# Mutating a minibinder against a DUF1697 protein

An arginine on a loop of the target offers the starting binder its only salt bridges. The target is a DUF1697 domain-containing protein from Bacteroidota, and the binder is a 72-residue minibinder that meets it mainly through helices 1 and 3.

Target sequence: MSLYIVFLRAVNVSGKNIIKMQALKDVLQEAGFGEVKTYIQSGNLLLNSNLNAPELGRQIKALIAAVFQLDIEVFVRSREALQQALDQCPYGEDCAPNKVFVTFLDREPEKALLEALQAIDHKGEVFAVRGAVLYFYLPEGMAKSKMSNNYFESRLKLKATGRNVNTVKKMLELAE

Starting binder: QLSESEKEELRDKFEGFSSEFDEEAKANGEKAIKEAEKELKKRAKDFSKKEQEYLLVLIKIFIKFLRENYGN

The two are predicted to dock like this:
């Protein structure tokens, strides 16, 4: 049994992809994932499994599709991988935490695509990639920024889900 | 009028900046929900007028959702 943190892409967003978190907990527990914890409504889960991370992600995605008729991207990280993602975040004490985003990717970006993205003028806004994790900081807010889950998914041709750094910290606290 | 693509981009951005208010509403209930609505409307003013119209709809849905899950 390994402890995993699971992030769901775009659950309970603006009336879209509605899943009651208690119903999701019940379905996962009935499927044998032990005691499942959720944090807030945006699809942050803590659970145990004997499956490896890719297999766990596939099973959760299939279960959500079967029970809720929703096609939801699922991102699975071990506790250690999540801690490493937080430790490697390049935006520290000088950055407001609610403006620092940790974006989990379903794979490492292809080098050519990442280089092309880095060559685009982001008008002083910055991002960084470490393995399958992308970090960005929006000191001026999102209104005029290009940076979003959709932007990175489109440019890097992968799936992504972002969380502010405080959510990542909270999930690690719950995992202790 | 916003295209469906433009609406989807706003929903994606809204997900990004609304999640902290979900956290506050879980912790502090109706008082935090009222503050979230005020702050979200303030942040929506950074967008164009057509974008603001759609964001106000998203805010209304989100605040109703928070009340259903954390209010009362």
């Amino acid at each position: 049994m390994s402890l995993y943190i699971v992030f769901l892409r775009a659950v309970n967003v603006s009336g879209k992809n509605i899943i009651k978190m208690q119903a999701l907990k019940d379905v996962l527990q009935e499927a044998g994932f032990g005691e499942v914890k959720t944090y807030i409504q945006s699809g942050n889960l803590l659970l145990n499994s004997n499956l490896n991370a890719p297999e766990l992600g596939r099973q959760i995605k299939a279960l959500i599709a079967a029970v809720f008729q929703l096609d939801i991207e699922v991102f699975v990280r071990s506790r250690e991988a999540l801690q490493q993602a937080l430790d490697q975040c390049p935006y520290g004490e000088d950055c407001a935490p609610n403006k620092v985003f940790v974006t989990f990717l379903d794979r490492e970006p292809e080098k050519a695509l990442l280089e092309a993205l880095q060559a685009i003028d982001h008008k002083g806004e910055v991002f960084a990639v470490r393995g399958a994790v992308l970090y960005f900081y929006l000191p001026e807010g999102m209104a005029k920024s290009k940076m979003s889950n959709n932007y990175f998914e489109s440019r890097l041709k992968l799936k992504a889900t972002g969380r502010n750094v405080n959510t990542v910290k909270k999930m690690l606290e719950l995992a202790e | 009028q916003l295209s469906e693509s433009e609406k989807e981009e706003l929903r994606d951005k809204f997900e990004g900046f609304s999640s902290e208010f979900d956290e506050e509403a879980k912790a502090n209930g109706e008082k935090a929900i009222k503050e979230a609505e005020k702050e979200l409307k303030k942040r929506a003013k950074d967008f164009s007028k057509k974008e603001q119209e759609y964001l106000l709809v998203l805010i209304k849905i989100f605040i109703k959702f928070l009340r259903e899950n954390y209010g009362n």

All structures and changes in binding described here are computed, not measured. Each step makes one mutation in the template, meaning the best design so far.

## Step 1: D22I

Binder D22, in helix 1, rests against target I40 and Q41 and hydrogen-bonds to the Q41 backbone. The bottom line on D22I is poorer predicted binding.

Isoleucine keeps the I40 contact, but its side chain cannot hydrogen-bond, and it lets go of Q41. Binder E23 and K26 also slip off I40, suggesting that the aspartate helps seat this whole stretch of helix. The template keeps D22.

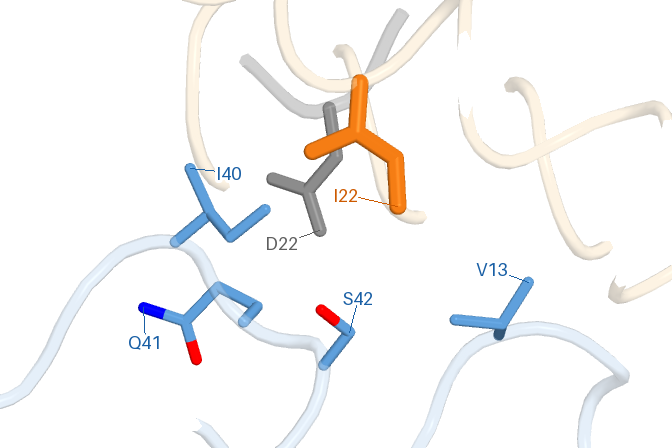
D22I beside target I40, Q41 and S42, with the old side chain gray, the new one orange and target residues blue. These views use one predicted model apiece and draw its polar contacts as dashes; the discussion ignores those that don't recur across predictions.

## Step 2: K26V

One turn along helix 1, binder K26 lies against target Y39 and I40. With K26V, predicted affinity is compromised.

Valine reaches only I40. Its short, branched side chain probably cannot span the gap to the Y39 ring as lysine's long carbon chain does. The mutation is dropped.

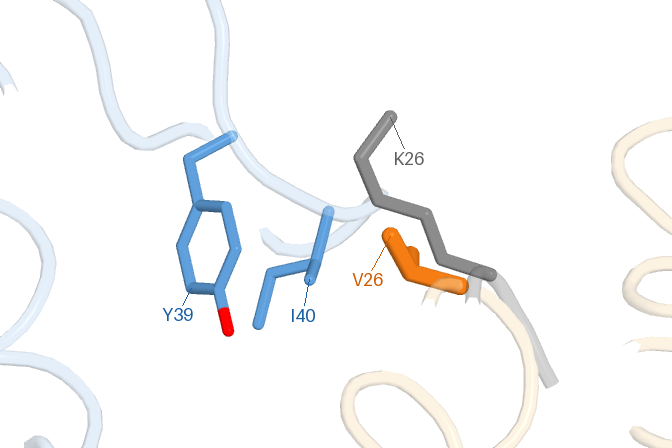
K26V with target Y39 and I40.

## Step 3: I61V

Binder I61, in helix 3, contacts S14 on a target loop. Here is what I61V does to this binder: it leaves predicted affinity about the same.

Valine only grazes target G15, while binder F65 picks up target I18. The S14 contact seems either minor or easily offset, and the template is unchanged.

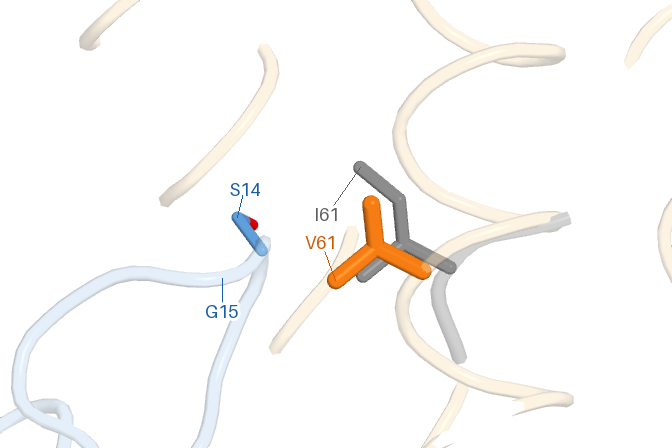
I61V near target S14 and G15.

## Step 4: F17W

Binder F17, in helix 1, leans on target M142. Per the model, F17W probably does not alter affinity for the target.

Tryptophan meets the same methionine, so the larger ring apparently adds little. Elsewhere, binder S18 gains target V13 and binder I61 loses target S14. F17 stays.

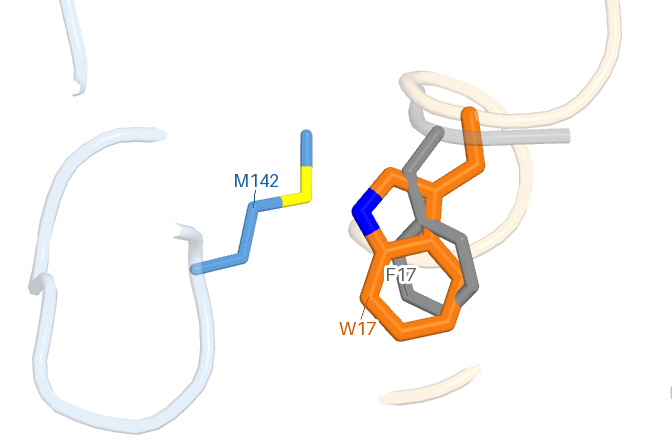
F17W beside target M142.

## Step 5: K26H

Histidine now replaces binder K26, the lysine lying across target Y39 and I40. The bottom line on K26H is improved predicted binding.

Histidine keeps both partners, and its flat ring may fit against tyrosine better than a flexible lysine or a short valine. Binder E23 also gains a hydrogen bond to the target T167 backbone, and binder F62 meets target V13 as I61 leaves target S14, so some benefit may be indirect. K26H enters the template.

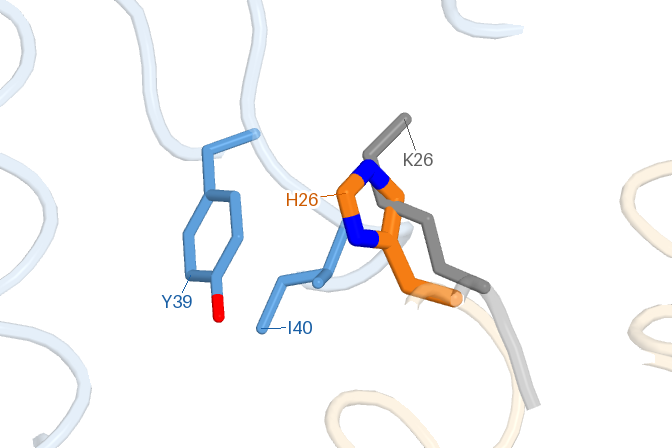
K26H with target Y39 and I40.

## Step 6: F65L

Binder F65, in helix 3, sits against target N12 and Q41. With F65L, predicted affinity is essentially unaltered.

Leucine keeps N12 and exchanges Q41 for target I18. Binder N69 gains a hydrogen bond to Q41 while binder Y70 loses one, and these trades plausibly cancel. The template retains F65.

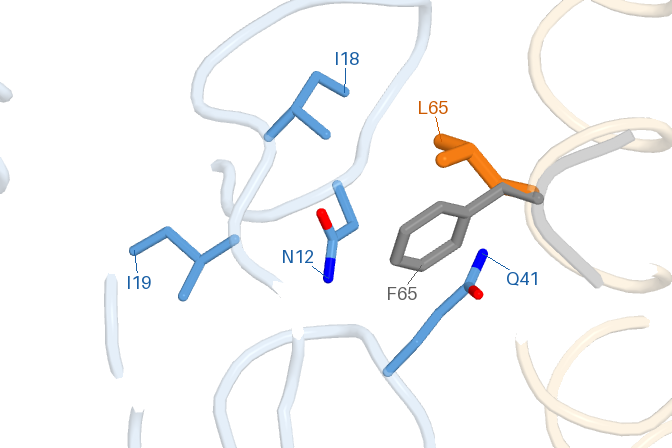
F65L among target N12, I18 and Q41.

## Step 7: G16L

Binder G16, in helix 1, has no side chain and only skims target F101 and M142. Here is what G16L does: it raises predicted affinity.

Leucine nestles among target F101, M142, S148 and G162. It likely fills a partly hydrophobic hollow that glycine leaves empty, and it may also steady the helix, since leucine favors helical structure much more than glycine does. G16L joins K26H in the template.

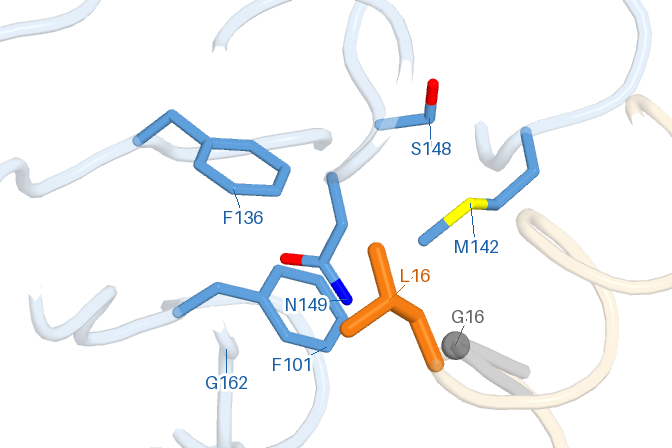
G16L among target F101, M142, S148 and G162.

## Step 8: D22N

Binder D22, which touches target I40 and Q41 and bonds to the Q41 backbone, becomes its neutral counterpart. Per the model, D22N probably lowers affinity.

Asparagine preserves the backbone bond, so that bond alone does not explain the preference for aspartate. Like isoleucine, it loses close packing with Q41, and binder Y70 also loses a hydrogen bond to that residue. The carboxylate may help organize this patch, and D22 stays.

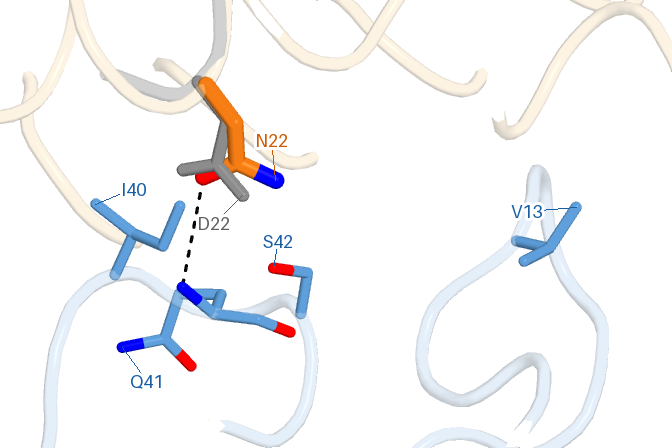
D22N beside target I40, Q41 and S42.

## Step 9: E23H

Binder E23, in helix 1, touches target Y39 and I40 and hydrogen-bonds to both the side chain and backbone of target T167. The bottom line on E23H is weaker predicted binding.

Histidine contacts and hydrogen-bonds to Y39 but gives up I40 and T167, while binder S19 loses its bond to target N164. The rigid ring seems unable to reach T167 as glutamate does. E23 remains.

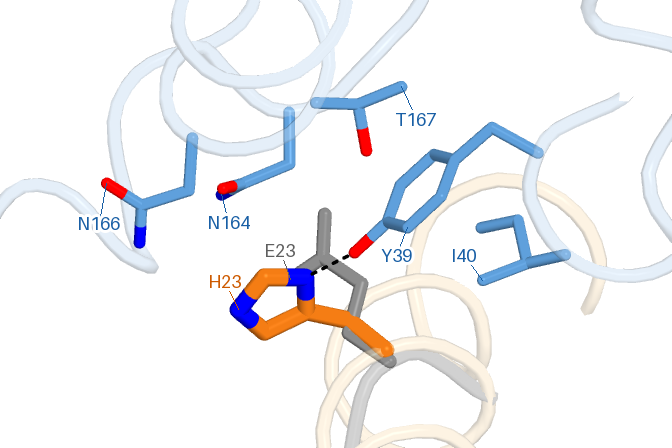
E23H with target Y39, I40, N164 and T167.

## Step 10: L16K

Binder L16 occupies the space between target F101, M142, S148 and G162. With L16K, computed affinity is compromised.

Lysine retains only F101 and M142, and binder E15 and E23 lose contacts too. A charged amine is costly to pull out of water, which probably makes it a poor match for this greasy hollow. The template keeps leucine.

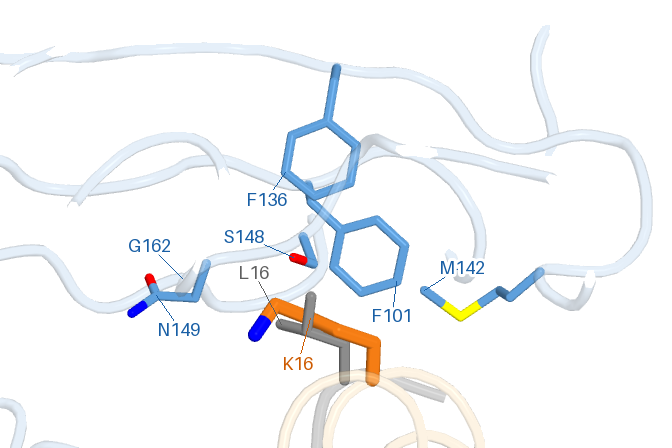
L16K among target F101, M142, S148 and G162.

## Step 11: E15D

Binder E15, in helix 1, forms a salt bridge with target R9, touches target A10 and hydrogen-bonds to its backbone. What E15D does here is keep predicted affinity roughly unchanged.

The shorter aspartate loses these contacts and bonds to the target S14 backbone instead. The new bond may compensate, especially with binder D12 still paired to R9. The mutation is not carried forward.

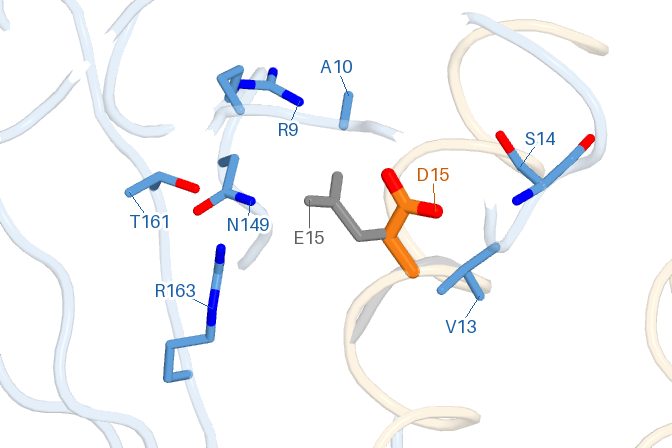
E15D near target R9, A10 and S14.

## Step 12: S19Q

Binder S19, in helix 1, hydrogen-bonds to N164 on a target strand. Per the model, S19Q probably boosts affinity.

Glutamine bonds to the backbones of target G162 and N164 and lies against R163, although binder E23 loses touch with target I40. An amide can both donate and accept hydrogen bonds, and the extra length likely lets it grip the strand at two points. S19Q is added to the template.

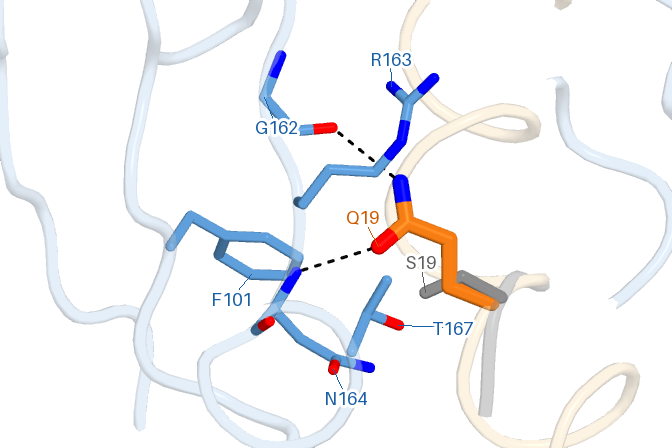
S19Q alongside target G162, R163 and N164.

## Step 13: E23M

In this template, binder E23 hydrogen-bonds to target N164 and T167. The bottom line on E23M is that predicted binding is largely unaffected.

Methionine replaces those bonds with packing against target Y39, N166 and T167. Unlike histidine, it still reaches T167, which suggests that length and flexibility matter more here than charge. The template stays with glutamate.

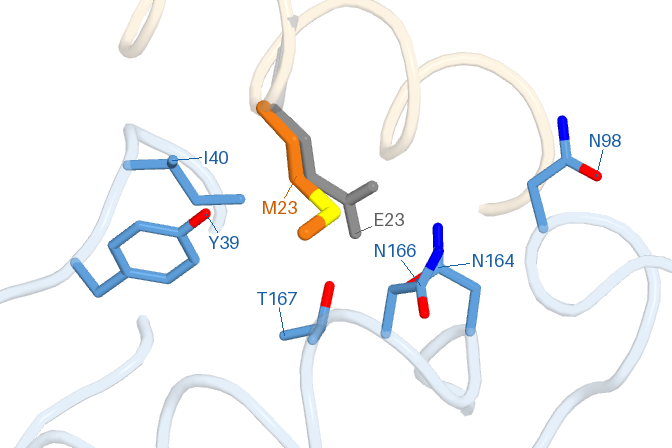
E23M with target Y39, N164, N166 and T167.

## Step 14: I61M

Binder I61 now only brushes target G15. With I61M, expected affinity is about the same.

Methionine makes fuller contact with G15, but a loop glycine offers little surface to bury. Together with the valine result, this points to a tolerant position. I61 is retained.

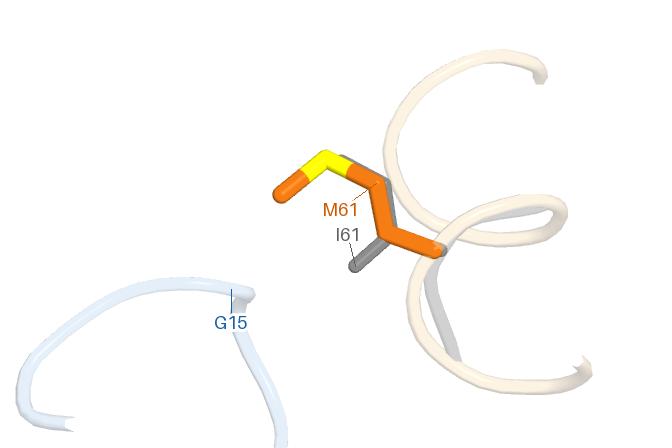
I61M beside target G15.

## Step 15: E9T

Binder E9, in helix 1, makes only glancing contact with target S148 and N150. Here is what E9T does: it leaves modelled affinity about where it was.

Threonine has no lasting contact with the target, though binder K13 gains a bond to the target A143 backbone. There was probably little to lose at this edge of the site, and the template is unchanged.

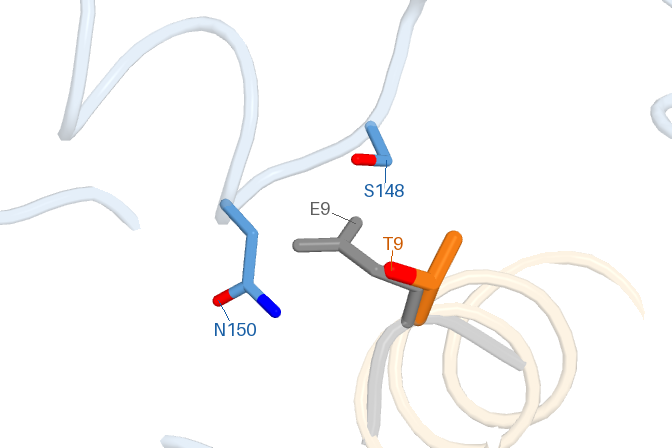
E9T near target S148 and N150.

## Step 16: F47Y

Binder F47, in a loop, rests on target M142 and A143. Per the model, F47Y probably makes little difference to affinity.

Tyrosine stays on A143 and hydrogen-bonds to its backbone, but leaves M142. The new bond may simply repay the lost packing and the cost of drawing a hydroxyl from water. F47 stays.

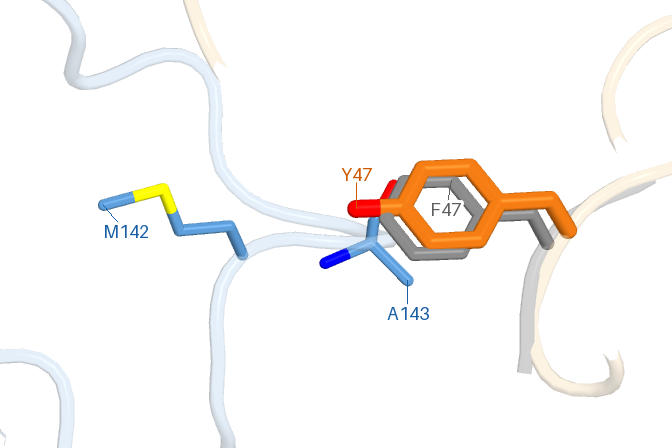
F47Y with target M142 and A143.

## Step 17: F62Y

Binder F62, in helix 3, makes a hydrophobic contact with target V13. The bottom line on F62Y is no clear change in predicted binding.

Tyrosine leaves V13 and only grazes target S14. Meanwhile, binder L58 engages S14 and binder D22 bonds to the target S42 backbone, perhaps balancing the loss. The template keeps F62.

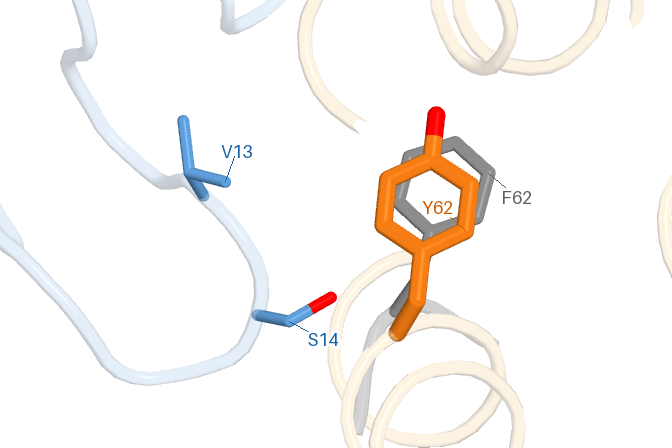
F62Y near target V13 and S14.

## Step 18: E15D

E15D returns on a template that now carries Q19, with binder E15 still engaging target R9 and A10. Predicted affinity is again essentially unaltered.

Aspartate trades both partners for a hydrogen bond to target S14. Similar results in two backgrounds suggest that this particular salt bridge is replaceable. E15 remains.

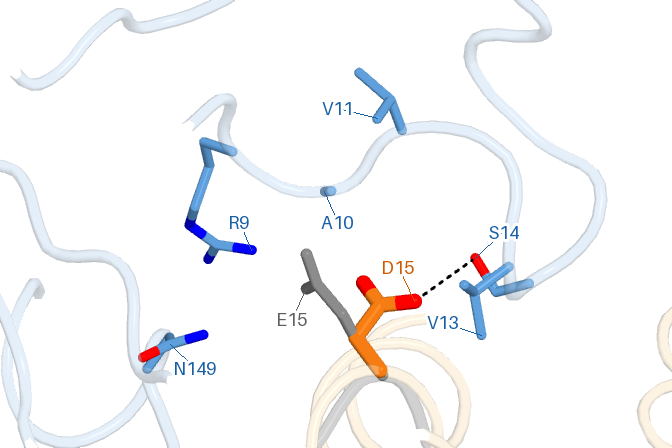
E15D with target R9, A10, V13 and S14.

## The final design and what the target wants

The best design is the template from step 12, carrying G16L, S19Q and K26H. Its predicted binding is far better than that of the starting binder.

Final sequence: QLSESEKEELRDKFELFSQEFDEEAHANGEKAIKEAEKELKKRAKDFSKKEQEYLLVLIKIFIKFLRENYGN

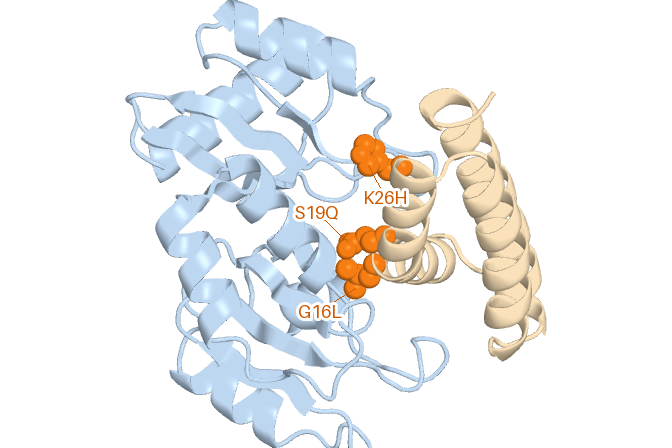
The final complex, with the target pale blue, the binder pale orange and the side chains changed by G16L, S19Q and K26H as orange spheres.

The predictions favor a binder whose helix 1 closely matches the target along one face. They prefer a hydrophobic leucine at binder position 16, against target F101 and M142, and a long amide at 19, reaching the backbones of target G162 and N164. They also favor aspartate at 22 beside target Q41, a long, flexible side chain at 23 that reaches target T167, and histidine at 26 against target Y39 and I40.

Binder D12 pairs with target R9, binder K13 bonds to the backbones of target M142 and S145, and binder Y70 bonds to target Q41, but no mutation tests their importance. Binder positions 9, 15, 17, 47, 61, 62 and 65 tolerate the substitutions tried, without predicted gain.

The predictions argue against leaving binder position 16 as glycine or placing lysine there, replacing D22 with isoleucine or even asparagine, putting histidine at 23, and shortening 26 to valine.